User: What surface does the binder cover on this target, an eRF1 domain-containing protein from the TACK group?

Target: MGAVKKLVLADTMLRETSDEKRLQIEALMKEVERKGGRIIVVSTGHEAGAKLLALGGVAALLRFAQR

Starting binder: SPVIYIKDKGGGETWILVFFLPPPPPPPPSSHALLGFLKLIRRLRNRNLFREATREEAEELNKVLSKGLEVLRELLERERRRREKEEEEQ

Expert: It covers the target's central sheet and flanking helices. The binder's first helix lies along the target helix bearing R22 to E33, its third strand pairs with target I39 and V41, and its second helix rests against target A48 to L55. Its second strand runs near target L61 to F64. Every structure and binding effect here is computed, and none is measured.

User: What happens with L40F, R47L and F50D together?

Expert: They are predicted to weaken binding greatly, leaving no reliable bound arrangement. Originally, binder L40 rests on target E26, M29 and K30, R47 forms a salt bridge with target E33, and F50 sits against target L14, M29, I39 and V41. Putting aspartate on that nonpolar patch is a plausible cause, though the three mutations aren't separated.

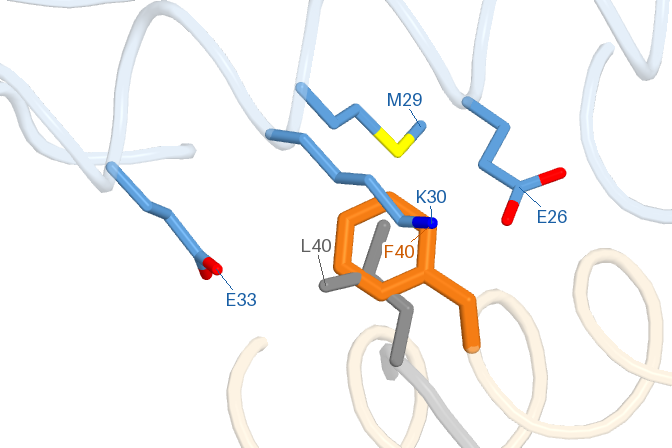
L40F beside target E26, M29, K30 and E33, with the old side chain gray, the new one orange and the target's residues blue. The close-ups each come from a single predicted structure, whose polar contacts are dashed; some don't hold up in repeat predictions, and the text doesn't count them.

User: And T14V, P22A and R51S?

Expert: This step is predicted to be neutral. Valine keeps threonine's contact with target F64, and the loop alanine gains a backbone hydrogen bond to target Q24. Serine trades arginine's packing on target I40 for a hydrogen bond to R38. Its backbone still pairs with target I39 and V41, which may explain the tolerance.

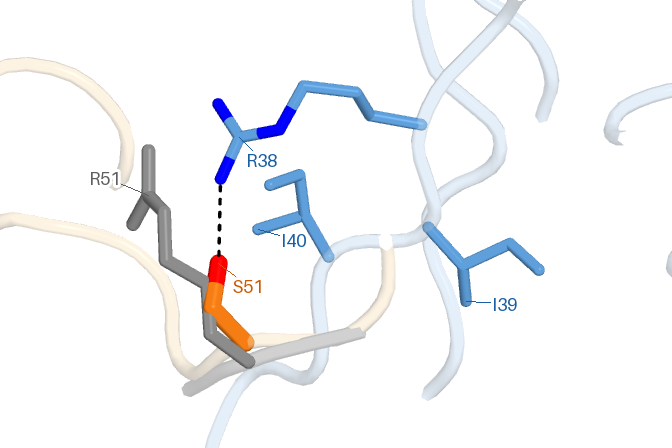
R51S with target R38, I39 and I40.

User: What about L40R alone?

Expert: Affinity is expected to stay about the same. Arginine still lies against target M29 and K30 and adds salt bridges to E26 and E33. However, it approaches the like charge of K30, and binder R43 loses its own bridge to E33, so gains and costs may cancel.

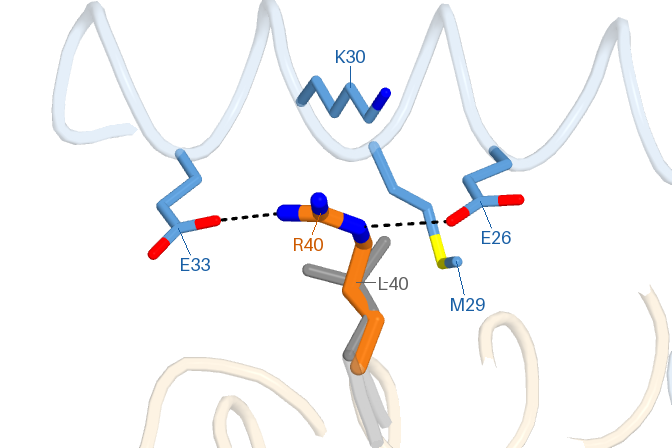
L40R with target E26, M29, K30 and E33.

User: How do E13Y, T14Q and P22Y fare?

Expert: They come out level in the prediction. Binder Y13 packs and hydrogen bonds with target R63, which glutamate only grazes. Q14 retains the contact with target F64, and Y22 makes a backbone hydrogen bond to target Q24. Positions 14 and 22 seem to accept varied side chains.

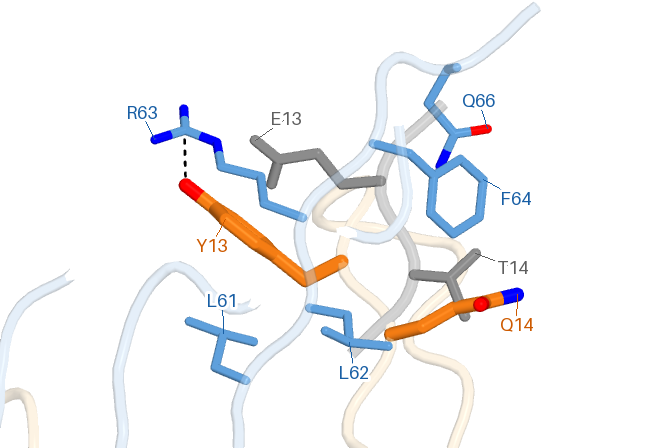
T14Q and E13Y near target L62, R63 and F64.

User: What do F19M, G36R and A53L do?

Expert: They are expected to reduce affinity. Methionine replaces phenylalanine against target L55. Where glycine scarcely reaches the target, R36 bridges to E26 but sits near the positive K30. L53 keeps alanine's backbone bond to target V41 and adds packing on I40 and V42. Repulsion or the lost ring might contribute, but the contacts give no clear explanation.

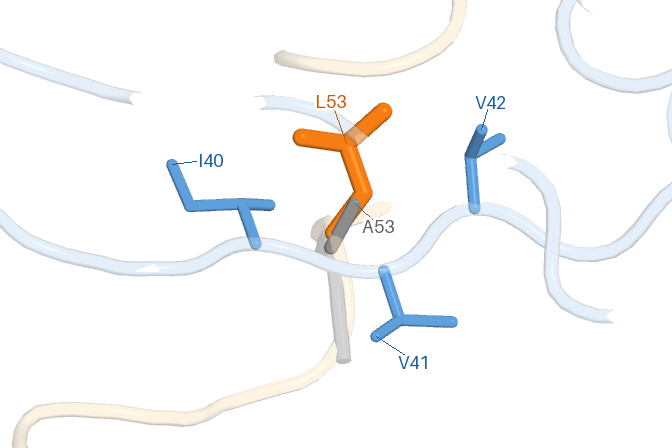
A53L with target I40, V41 and V42.

User: Does I16T change anything?

Expert: Little change in binding is predicted. Threonine, branched like isoleucine but smaller and more polar, still touches target L62 and F64, and binder V18 also settles against L62.

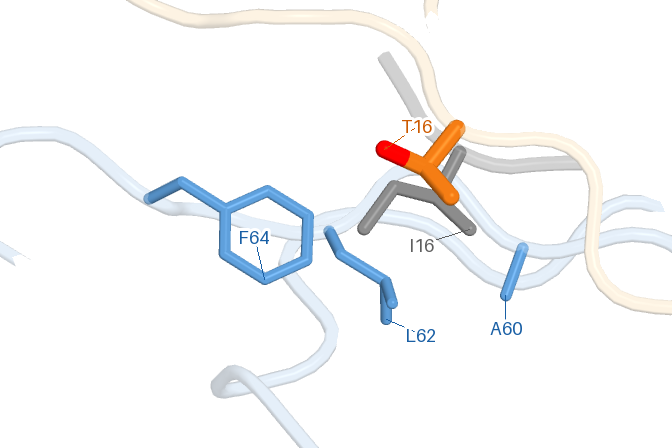
I16T with target A60, L62 and F64.

User: What about L65F, in the second helix?

Expert: It is predicted to strengthen binding and becomes the best design so far. Leucine contacts target A48, K51, L52 and L55. Phenylalanine keeps those and reaches V8 and A59 in the target's sheet, so the ring probably fills this nonpolar hollow more completely. Binder S30 also gains a backbone hydrogen bond to target D19.

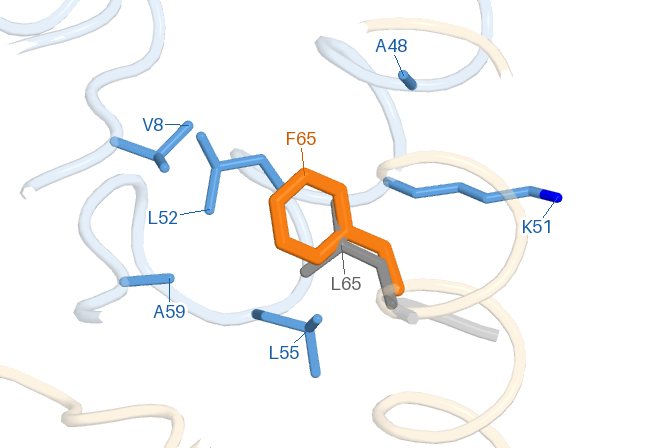
L65F among target V8, A48, K51, L52, L55 and A59.

User: With F65 in place, what does L49R do?

Expert: The predicted effect is neutral. Arginine adds hydrogen bonds to the backbone of target G36 and G37, while the main-chain bond to target I39 persists. The new bonds may merely replace ones to water.

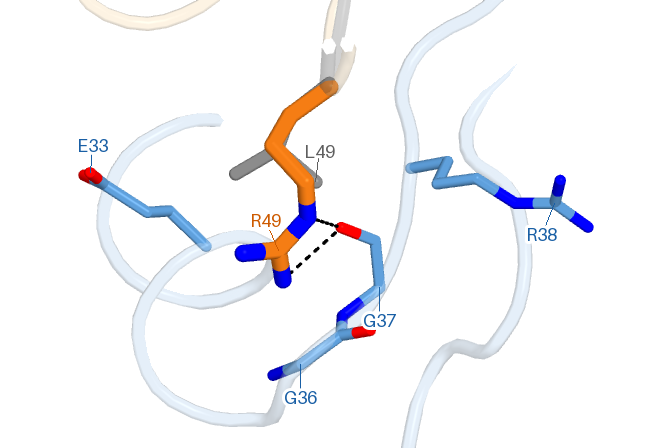
L49R near target G36, G37 and R38.

User: And E57V, A58D and G68I?

Expert: They come out far behind in the prediction, with no dependable placement of the binder. Valine cannot make E57's salt bridge to target K6, aspartate puts charge where A58 nestles against target H46, and isoleucine adds bulk where G68 skims target L55. Any of these could disturb the second helix.

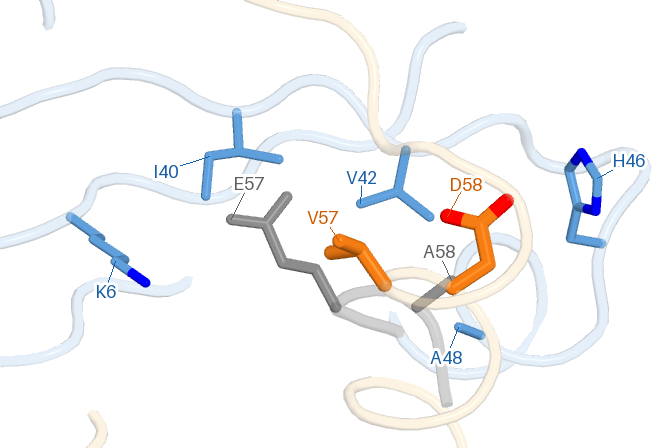
A58D and E57V near target K6, V42 and H46.

User: How does L40R behave alongside F65?

Expert: It is again predicted to be neutral. Arginine bridges to target E26 and E33 and keeps leucine's packing on M29 and K30, still at the price of a nearby like charge. Binder S30 loses its bond to target D19.

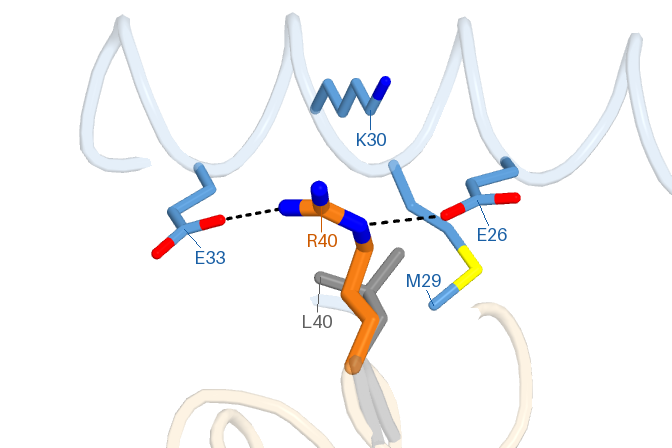
L40R with target E26, M29, K30 and E33.

User: What follows from I16L, L17E and V18L, in the second strand?

Expert: Together they are expected to enhance affinity, and all three carry forward. Position 16 moves from target L62 and F64 to A59. Positions 17 and 18 previously only brush the target. Now E17 pairs backbones with target A60 and leans on L62, while L18 meets target L55. Binder F20 gains target M13, K21 and I25, though F65 loses A59. The strand appears to settle differently along the target's sheet, which can't be credited to any one mutation.

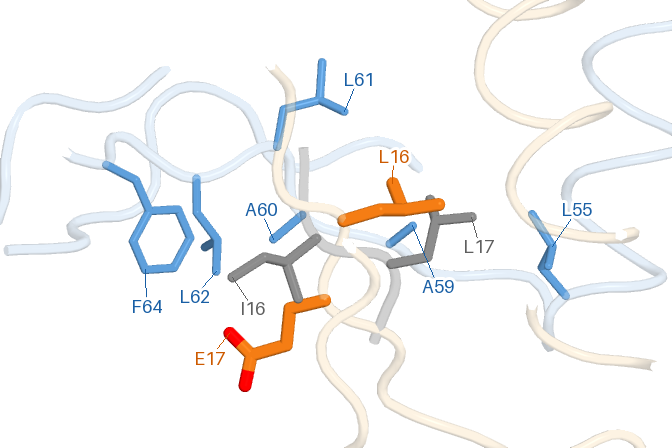
I16L and L17E near target A59, A60, L62 and F64.

User: What about F19Y, F37W and F65V?

Expert: This step is predicted to be strongly deleterious. Binder F19 now lies against target L28, V58, A59 and A60, whereas tyrosine hardly engages them, perhaps because its hydroxyl suits that nonpolar site poorly. V65 loses the ring's reach to target V8 and A48. W37 keeps phenylalanine's contacts with target L14, R22, I25, E26 and M29. The lost packing suggests positions 19 and 65, without clearing tryptophan.

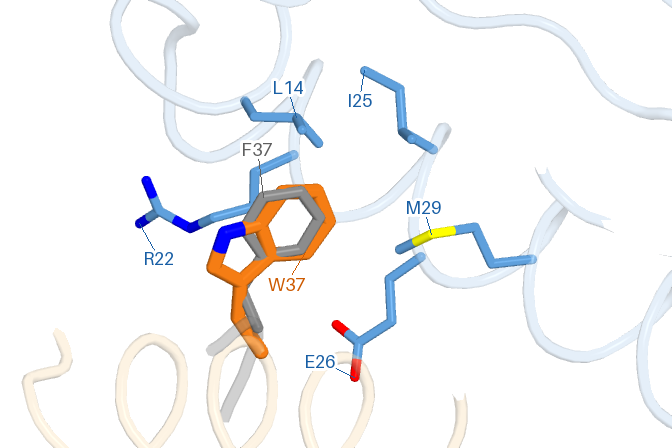
F37W with target L14, R22, I25, E26 and M29.

User: Does N48G matter?

Expert: Predicted binding is essentially unchanged. This loop residue loses its backbone hydrogen bond to target R38, and binder P27 leaves target S18, so both contacts look dispensable.

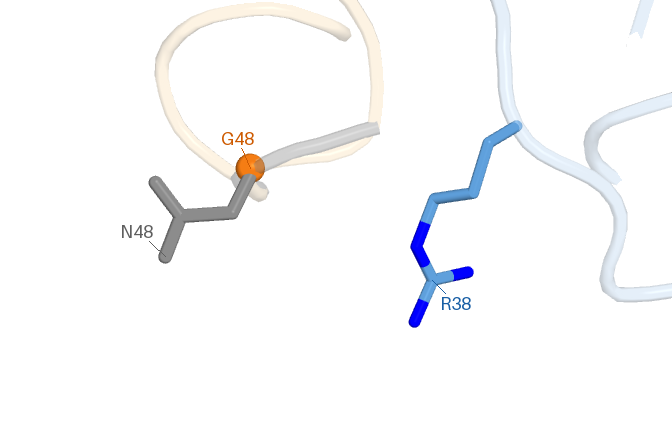
N48G beside target R38.

User: And L34A, R47E and L61F?

Expert: They finish about even in the prediction. Alanine gives up most contact with target R22, and glutamate turns the salt bridge with target E33 into a like-charge encounter. Meanwhile, binder position 61 extends from target V8 to I40, V42 and the target's own L61. That packing may offset the losses, or each change may matter little.

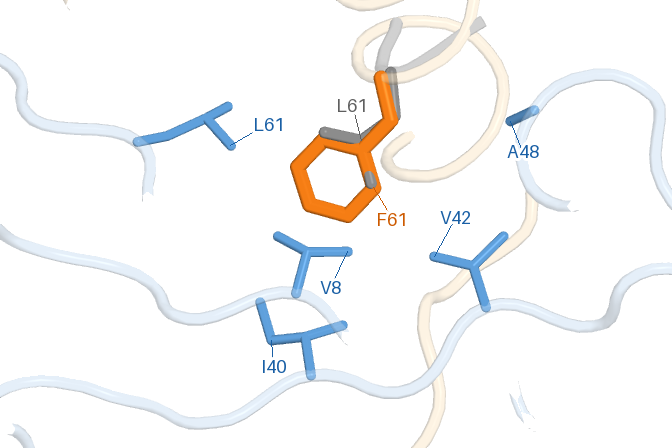
L61F with target V8, I40, V42 and L61.

User: What does P27S do?

Expert: No real shift in affinity is expected. Proline rests on target S18, whereas serine only brushes that region. Binder P24 gains target K21 and F65 touches target K51, while L34 leaves target R22.

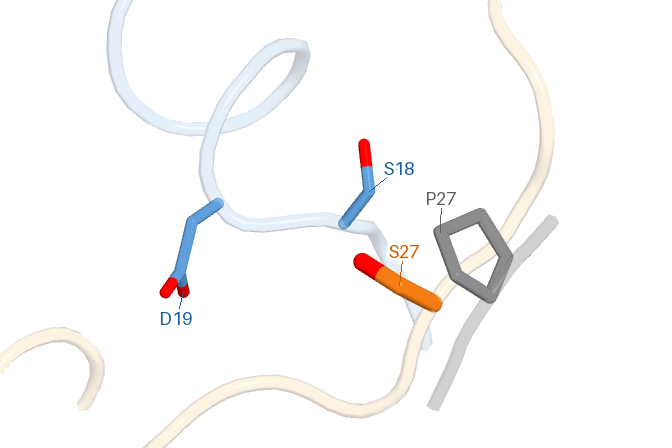
P27S near target S18 and D19.

User: How about E17Q, L18K and A33F?

Expert: They are predicted to weaken binding, and the binder shifts position. Q17 loses glutamate's hold on target A60 and L62, K18 loses leucine's on target L55, and binder W15 detaches from target L62 and F64. F33 gains packing on target L23. Lysine at a nonpolar contact could unseat the strand, although the bulkier F33 might also move the binder.

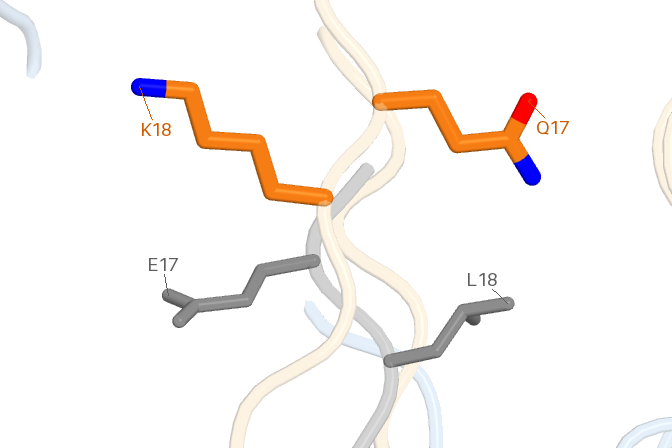
E17Q and L18K, with the old binder laid onto the new pose and no target residue close enough to draw.

User: What happens with P24A, P27S and A33V?

Expert: They come out ahead in the prediction and form the best design so far. Valine sits against target D19, R22 and L23, where alanine makes only glancing contact. A24 and S27 touch the target lightly around S18. Binder F19 gains a backbone bond with target V58, and F20 swaps target M13 and K21 for L55. Since P27S alone is predicted to be neutral, valine's packing or a loop freed of two prolines may be responsible.

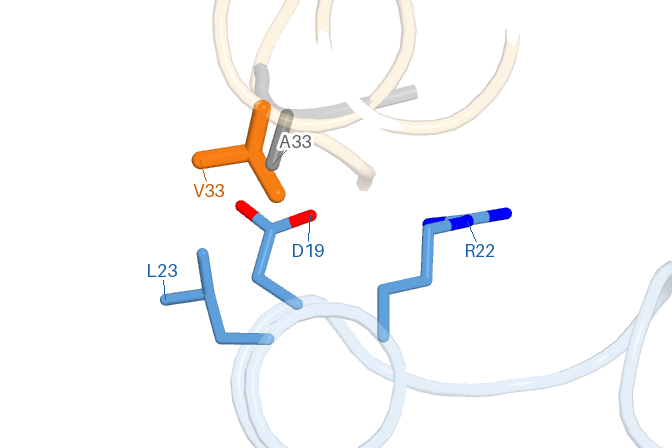
A33V with target D19, R22 and L23.

User: And W15P?

Expert: It is predicted to be beneficial and is kept. Proline preserves tryptophan's packing and backbone bond with target L62, presumably through its carbonyl, and adds contact with F64. Binder V3 and E17 gain target L62, and L16 gains target L61, while F65 loses target K51. Proline often disrupts strands, but here it may hold the backbone in a suitable shape.

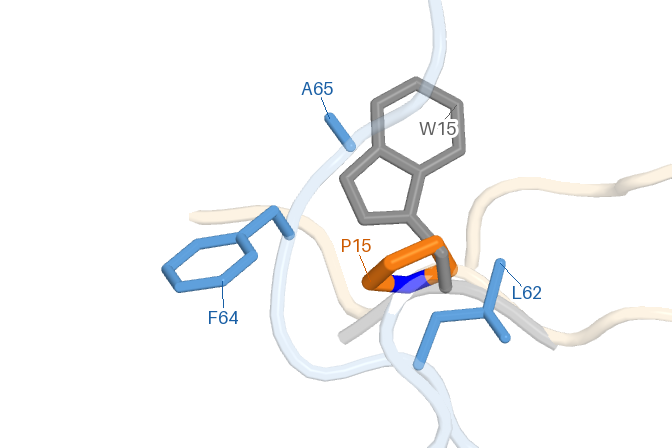
W15P with target L62, F64 and A65.

User: Which design is best overall, and what does this target want?

Expert: The design from that step, which comes out far ahead of the start in the prediction. It carries W15P, I16L, L17E, V18L, P24A, P27S, A33V and L65F.

Final binder: SPVIYIKDKGGGETPLELFFLPPAPPSPPSSHVLLGFLKLIRRLRNRNLFREATREEAEELNKVFSKGLEVLRELLERERRRREKEEEEQ

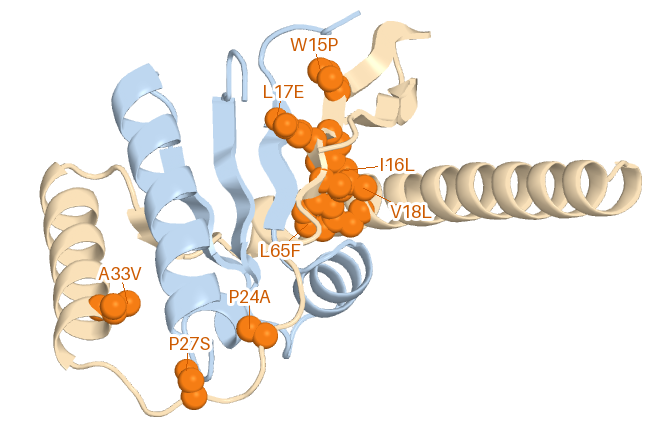
The whole final complex, with the target pale blue, the binder pale orange and side chains that differ from the start as orange spheres.

The predictions favor backbone pairing on both sides of the target's sheet. Binder positions 15, 17 and 19 pair with target L62, A60 and V58, while 49, 51 and 53 pair with target I39 and V41. Proline suits position 15, and positions 49 and 51 accept polar side chains.

They also favor nonpolar packing around those strands. The clearest case is binder F65 in the hollow formed by target V8, A48, L52 and L55. The best design also has L18 against target L55, F19 against target L28 and V58 to A60, V33 by target L23, and F37 and F50 over target L14 and M29, though these residues change only in combination.

Extra salt bridges at position 40 and hydrogen bonds at 49 bring no predicted gain. The combinations that fall behind suggest avoiding charge at binder positions 18, 50 and 58, a small side chain at 65, replacement of F19, and the loss of E57 together with added bulk at 68, though none of these is isolated as the cause.